User: The target is the DUF2584 domain-containing protein.

Target sequence: MGMPVEFNTMIVTKGKETRIEENVFELMKDGYRIYPLNIPLEVRKTKDGEKTGTAHVEKLELTDNVTKVTYRLVSLHSTN

Starting minibinder: SNDDELEELIFGFKAKKSEKFIKKLFKVIKKKLKNEGAVDDKEKIVVKSEKQLKLFLRVIVDFFKKNDKDAKKYFRLAQ

Predicted starting complex, target first:
């Protein structure tokens, strides 16, 4: 028993993102998740951590209770 | 309905459902999105436009309204 679909408005990477182009990343998330497309979303390493950047989600691929999120980083915030 | 109303409904969509319910839901989603070209050769749902995302969300809402008596409560509580 679980959540059918989760609507997320923040990209939480937990260090699991993979760079596929200079500013484009892929991120695998457990479960089915949807994000607003092509608008600025916060990027954070952890849900309660500091904002590390701003990105646009460009593509979602959903299968086998997994979501692959493709996002383009549009700005970086301070590296602390 | 408009985009803002749909987003509010989806935020309330955190109710847990059985694995059977979820599998049935995604079978319907795949069928509808395949008709609109949003399912690839490996039967993976691929969403890369706002139009495809809106269709995805509409199918979810319609499925819940048809198959869950409490659907309006869940979606109306999404603020």
């Amino acid at each position: 028993m679980g959540m059918p679909v989760e609507f997320n408005t923040m990209i939480v990477t937990k260090g699991k993102e993979t760079r596929i182009e200079e500013n484009v990343f892929e991120l695998m998330k457990d479960g089915y998740r949807i994000y607003p497309l092509n608008i600025p979303l916060e990027v954070r390493k952890t849900k309660d951590g500091e904002k590390t950047g701003t990105a646009h989600v460009e593509k979602l691929e959903l299968t086998d209770n997994v979501t692959k999120v493709t996002y383009r980083l549009v700005s970086l915030h301070s590296t602390n | 309905s408009n985009d803002d109303e749909l987003e509010e409904l989806i935020f309330g969509f955190k109710a847990k459902k059985s694995e059977k319910f979820i599998k049935k839901l995604f079978k319907v989603i795949k069928k509808k999105l395949k008709n609109e070209g949003a399912v690839d050769d490996k039967e993976k749902i691929v969403v890369k436009s706002e139009k495809q995302l809106k269709l995805f969300l509409r199918v979810i809402v319609d499925f819940f309204k048809k198959n869950d008596k409490d659907a309006k409560k869940y979606f109306r509580l999404a603020q």

Expert: All structures and binding effects here are computed predictions, not measurements.

User: The first trial is L57→M. In the binder's third helix, L57 rests against target I34. What happens?

Expert: Predicted binding is much weaker. The variant cannot be placed reliably on the target, so there are no new contacts to interpret. Leucine's branched shape may fit here better than flexible methionine.

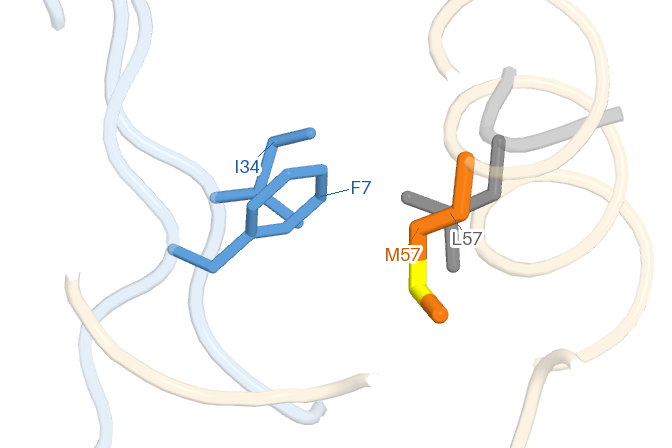
L57→M is shown with the old side chain in gray, the new one in orange, and target F7 and I34 in blue. Throughout, dashed lines are the polar contacts of just the one model drawn; the text counts only contacts that most of the models share.

User: What about I10→L, in the first helix, where isoleucine touches target F7?

Expert: The predicted effect is positive, and this becomes the running best. L10 still meets target F7, while binder L53 gains target P36 and binder I60 gains target I34. Moving the side chain's branch away from the backbone probably suits the helix and lets nearby residues settle.

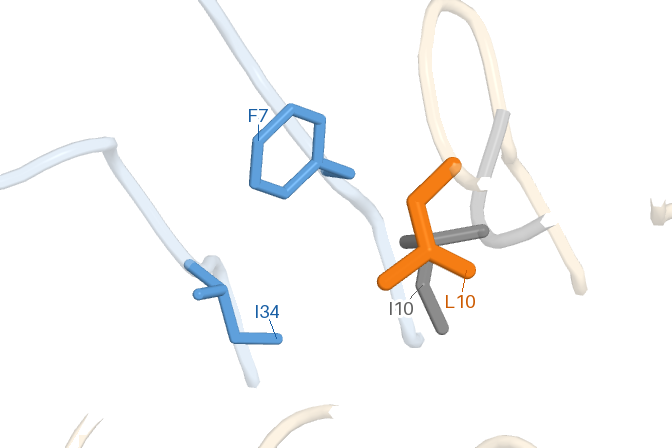
I10→L is shown with target F7 and I34.

User: With L10 kept, how does F13→Y fare? This loop phenylalanine contacts target V5, E6 and F7, with a backbone hydrogen bond to F7.

Expert: Predicted binding is weaker. Y13 retains its contact and hydrogen bond with target F7 but loses V5 and E6. The added hydroxyl may be hard to accommodate, shifting the ring.

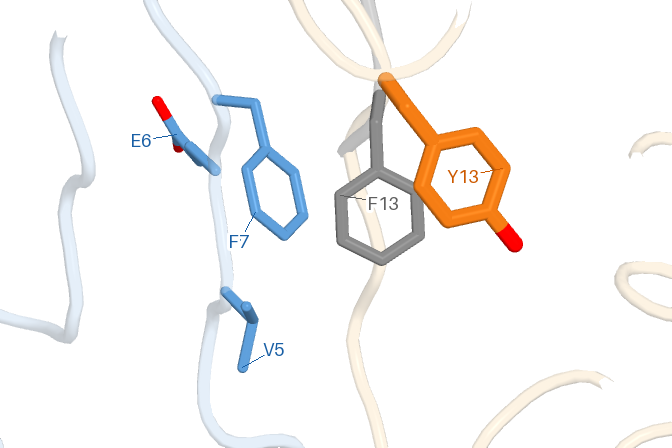
F13→Y is shown with target V5, E6 and F7.

User: In the second helix, F26 lies against target Y32 and L62. What does F26→V do?

Expert: It has a large negative predicted effect, and no dependable bound arrangement emerges. Valine is probably too short to reach these residues, and may also support the helix less well.

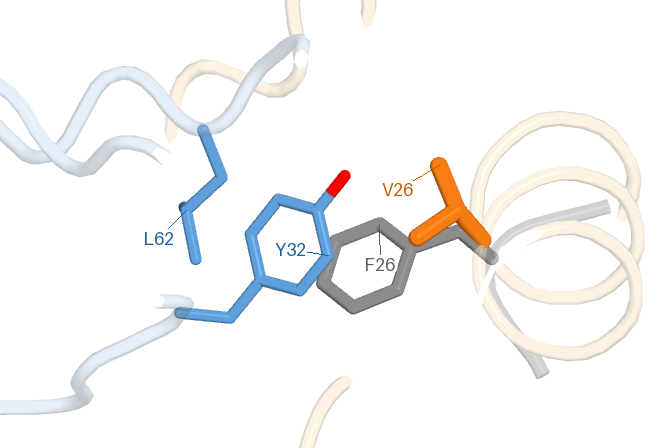
F26→V is shown with target Y32 and L62.

User: And G12→R, at a loop glycine that only grazes target F7?

Expert: Predicted binding is about the same, so glycine stays. The arginine finds no consistent partner on the target, which suggests it points into solvent.

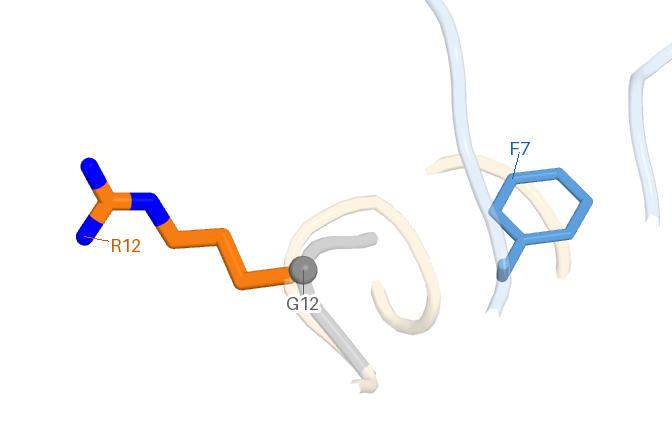
G12→R is shown with target F7.

User: Its loop neighbor F11 touches target T9. What comes of F11→Q?

Expert: Predicted binding is stronger, and Q11 joins the running best. Glutamine only brushes target F7 and T9, so the contacts do not explain the gain. A bulky aromatic ring may simply be unfavorable in this loop.

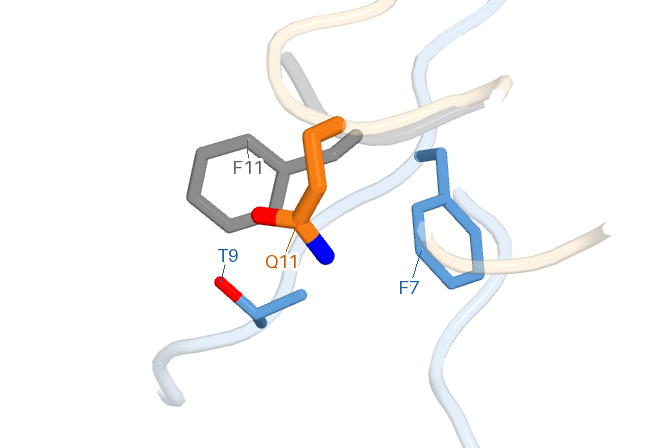
F11→Q is shown with target F7 and T9.

User: How about F56→L? This third-helix ring sits against target I34 and L62.

Expert: The predicted effect is neutral, and F56 is retained. Leucine reaches both of the same target residues, suggesting that this patch needs a sizable nonpolar group but not necessarily a ring.

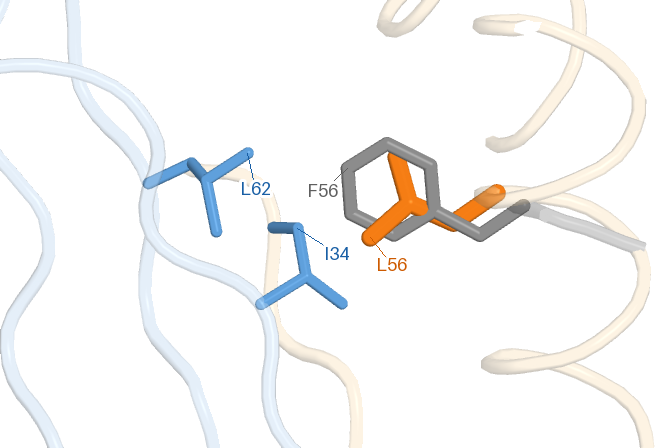
F56→L is shown with target I34 and L62.

User: What does F13→L do, where the ring spans target V5, E6 and F7?

Expert: Predicted binding becomes much weaker. L13 keeps only target V5, and the backbone hydrogen bond to target F7 disappears. Taken with the tyrosine result, this suggests the site prefers a broad, flat ring without a polar tip.

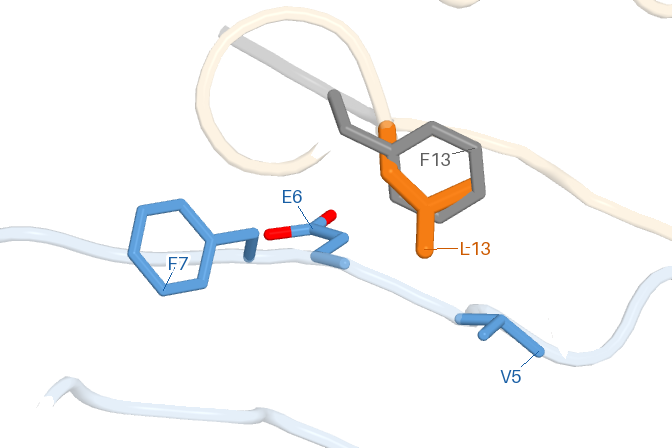
F13→L is shown with target V5, E6 and F7.

User: Binder E7, in the first helix, touches target F7. What is the effect of E7→Y?

Expert: Predicted binding is stronger, so the running best now carries Y7, L10 and Q11. The tyrosine contacts target P36 as well as F7, and binder F64 picks up target V5. An aromatic ring likely covers phenylalanine and proline better than charged glutamate does.

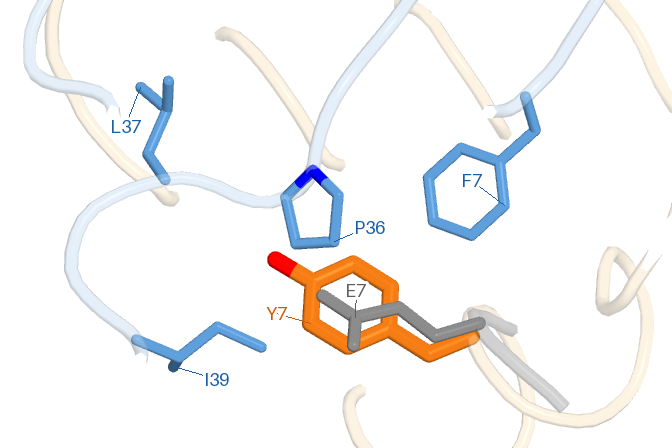
E7→Y is shown with target F7, P36, L37 and I39.

User: In the second strand, V47 forms a backbone hydrogen bond with target L60. How does V47→W fare?

Expert: The predicted effect is strongly negative, with no trustworthy placement of the binder. Although the hydrogen bond comes from the backbone, tryptophan's bulk could keep the strands from coming close enough to pair.

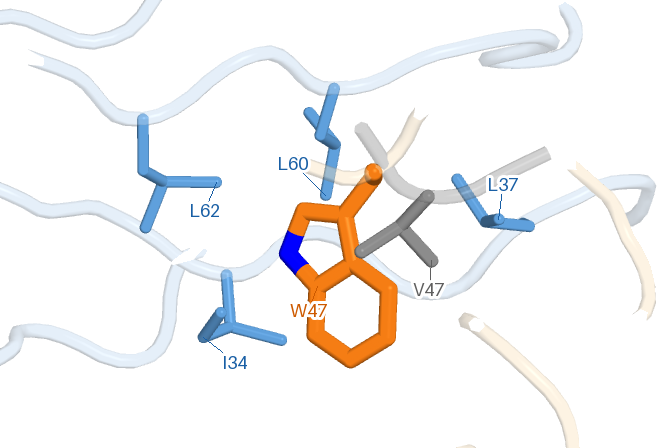
V47→W is shown with target I34, L37, L60 and L62.

User: What about K16→M, in the first strand, where lysine touches target G2?

Expert: Predicted binding is essentially unchanged, and K16 stays. Methionine reaches target M3 and P4 in addition to G2, but these contacts near the chain's end may be too exposed to add much.

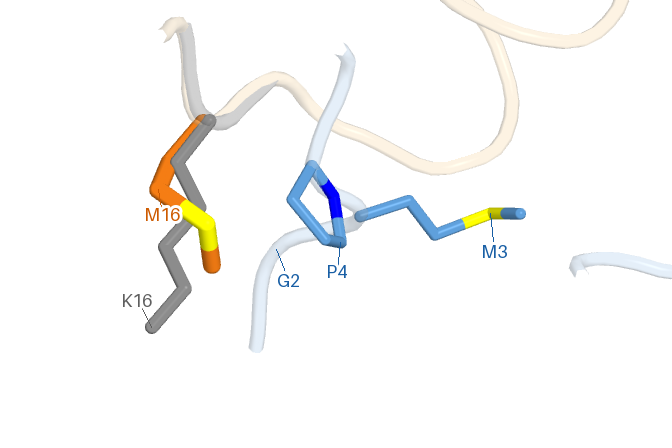
K16→M is shown with target G2, M3 and P4.

User: And K16→V, replacing that same lysine beside target G2?

Expert: The predicted effect is again neutral, leaving the running best as it is. Valine contacts target G2 and P4. With long, short, charged and nonpolar side chains faring alike, this one probably contributes little.

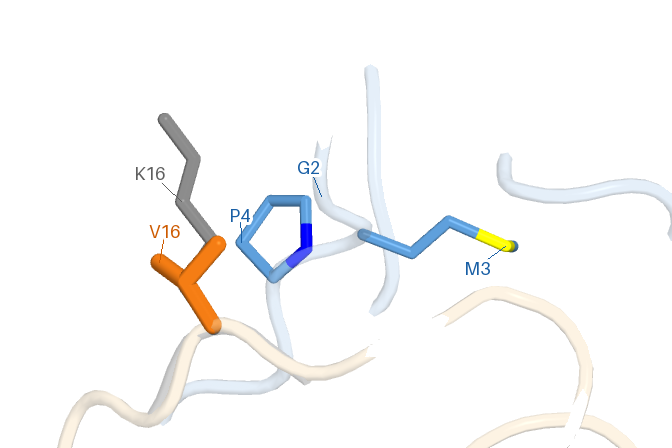
K16→V is shown with target G2, M3 and P4.

User: Binder Q11 makes only glancing contact with target F7 and T9. What happens with Q11→L?

Expert: Predicted binding holds level, so Q11 remains. Leucine skims the same residues. Since it is nonpolar, the earlier gain likely came from removing phenylalanine rather than from glutamine's polarity.

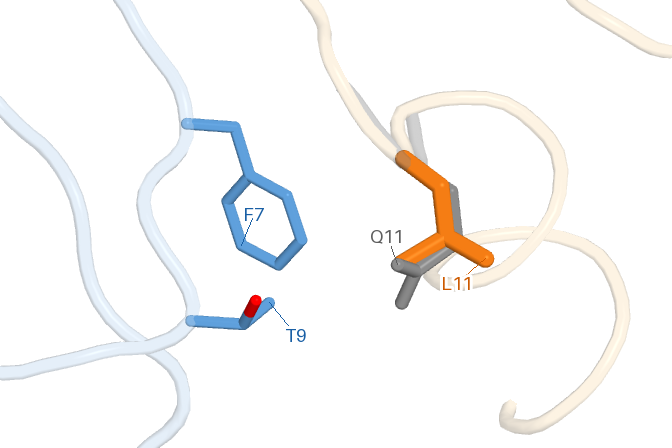
Q11→L is shown with target F7 and T9.

User: In the third helix, L53 leans on target P36 and L37. What does L53→P do?

Expert: Predicted binding is far weaker. Proline touches target I39 instead, and the binder shifts: its Y7 loses target F7, and its F13 loses target V5 and E6. Proline lacks leucine's reach and may distort the helix, which could explain such widespread changes.

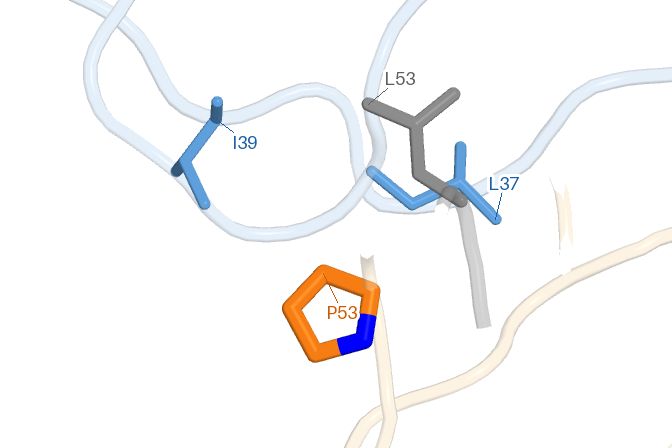
L53→P is shown with target L37 and I39, with the old binder laid onto the new pose.

User: In the running best, L57 touches both target F7 and I34. How does L57→F turn out?

Expert: The predicted effect is negative. Phenylalanine keeps both partners, but binder F64 loses target V5, perhaps because the ring nudges the helix. Methionine also fared poorly here, so shape seems to matter beyond hydrophobicity.

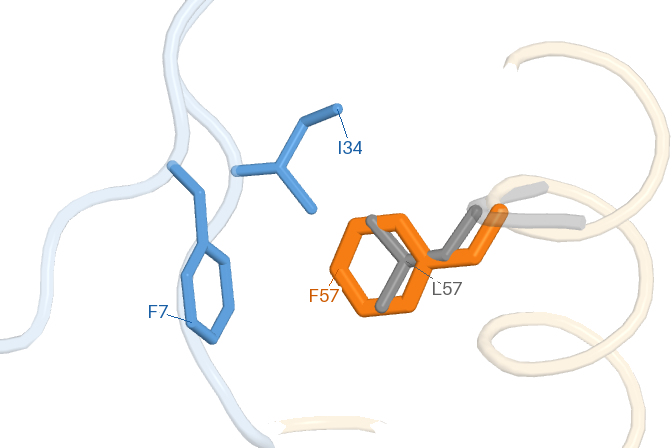
L57→F is shown with target F7 and I34.

User: Further along that helix, I60 lightly touches target V5 and I34. What about I60→L?

Expert: There is no appreciable change in predicted binding, and I60 is kept. Leucine grazes only target V5, while binder F26 gains target L62 and binder F64 loses target V5. These small adjustments may offset each other.

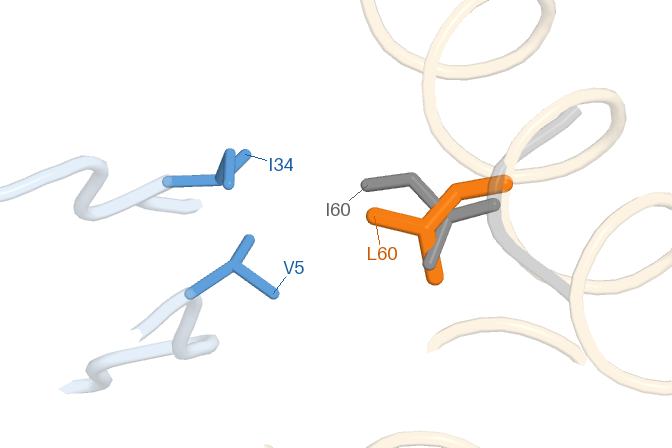
I60→L is shown with target V5 and I34.

User: What follows from L10→R, where the leucine rests on target F7?

Expert: Predicted binding is weaker. Arginine still touches target F7, but binder Y7 loses target F7 and P36, and binder L53 also loses P36. A long, charged side chain probably unsettles this nonpolar cluster, which leucine seems to fit better than either isoleucine or arginine.

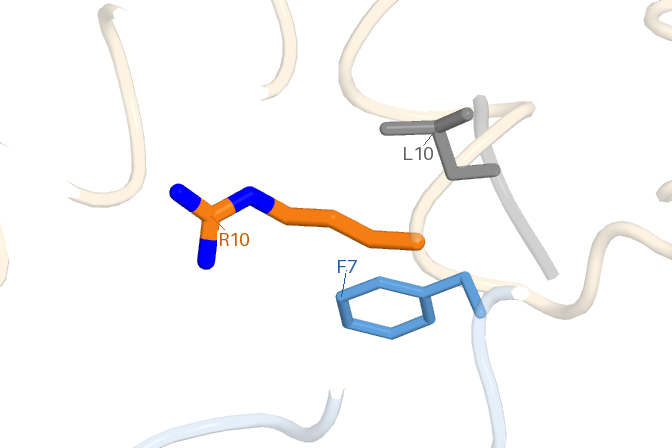
L10→R is shown with target F7.

User: Which design is best overall?

Expert: It is the one carrying E7→Y + I10→L + F11→Q. Its predicted binding is much stronger than the starting design's, and its interface is modelled with confidence.

Final sequence: SNDDELYELLQGFKAKKSEKFIKKLFKVIKKKLKNEGAVDDKEKIVVKSEKQLKLFLRVIVDFFKKNDKDAKKYFRLAQ

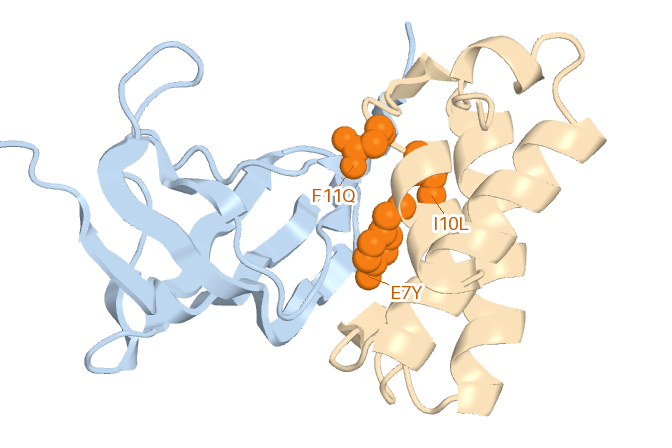
The final complex is shown with the target in pale blue, the binder in pale orange, and side chains that differ from the start as orange spheres.

User: What does this target want from a binder?

Expert: The predictions favor closely fitted nonpolar side chains flanked by backbone pairing. Around target V5, F7 and P36, they prefer tyrosine at binder position 7, leucine at 10 and phenylalanine at 13. Across target Y32, I34, L37 and L62, they favor phenylalanine at binder position 26 and leucine at 53 and 57, with either residue acceptable at 56.

In the final model, binder A15 and K17 form backbone hydrogen bonds with target V5 and M3, and binder I45 and V47 do so with target L62 and L60. Binder K44 adds a salt bridge to target E61, though no trial tests its value.

On the binder's periphery, glutamine or leucine is preferred to phenylalanine at 11, while the replacements tried at 12, 16 and 60 make little difference. The predictions argue against arginine at 10, tyrosine at 13, smaller side chains at 13 or 26, great bulk at 47, proline at 53, and methionine or phenylalanine at 57.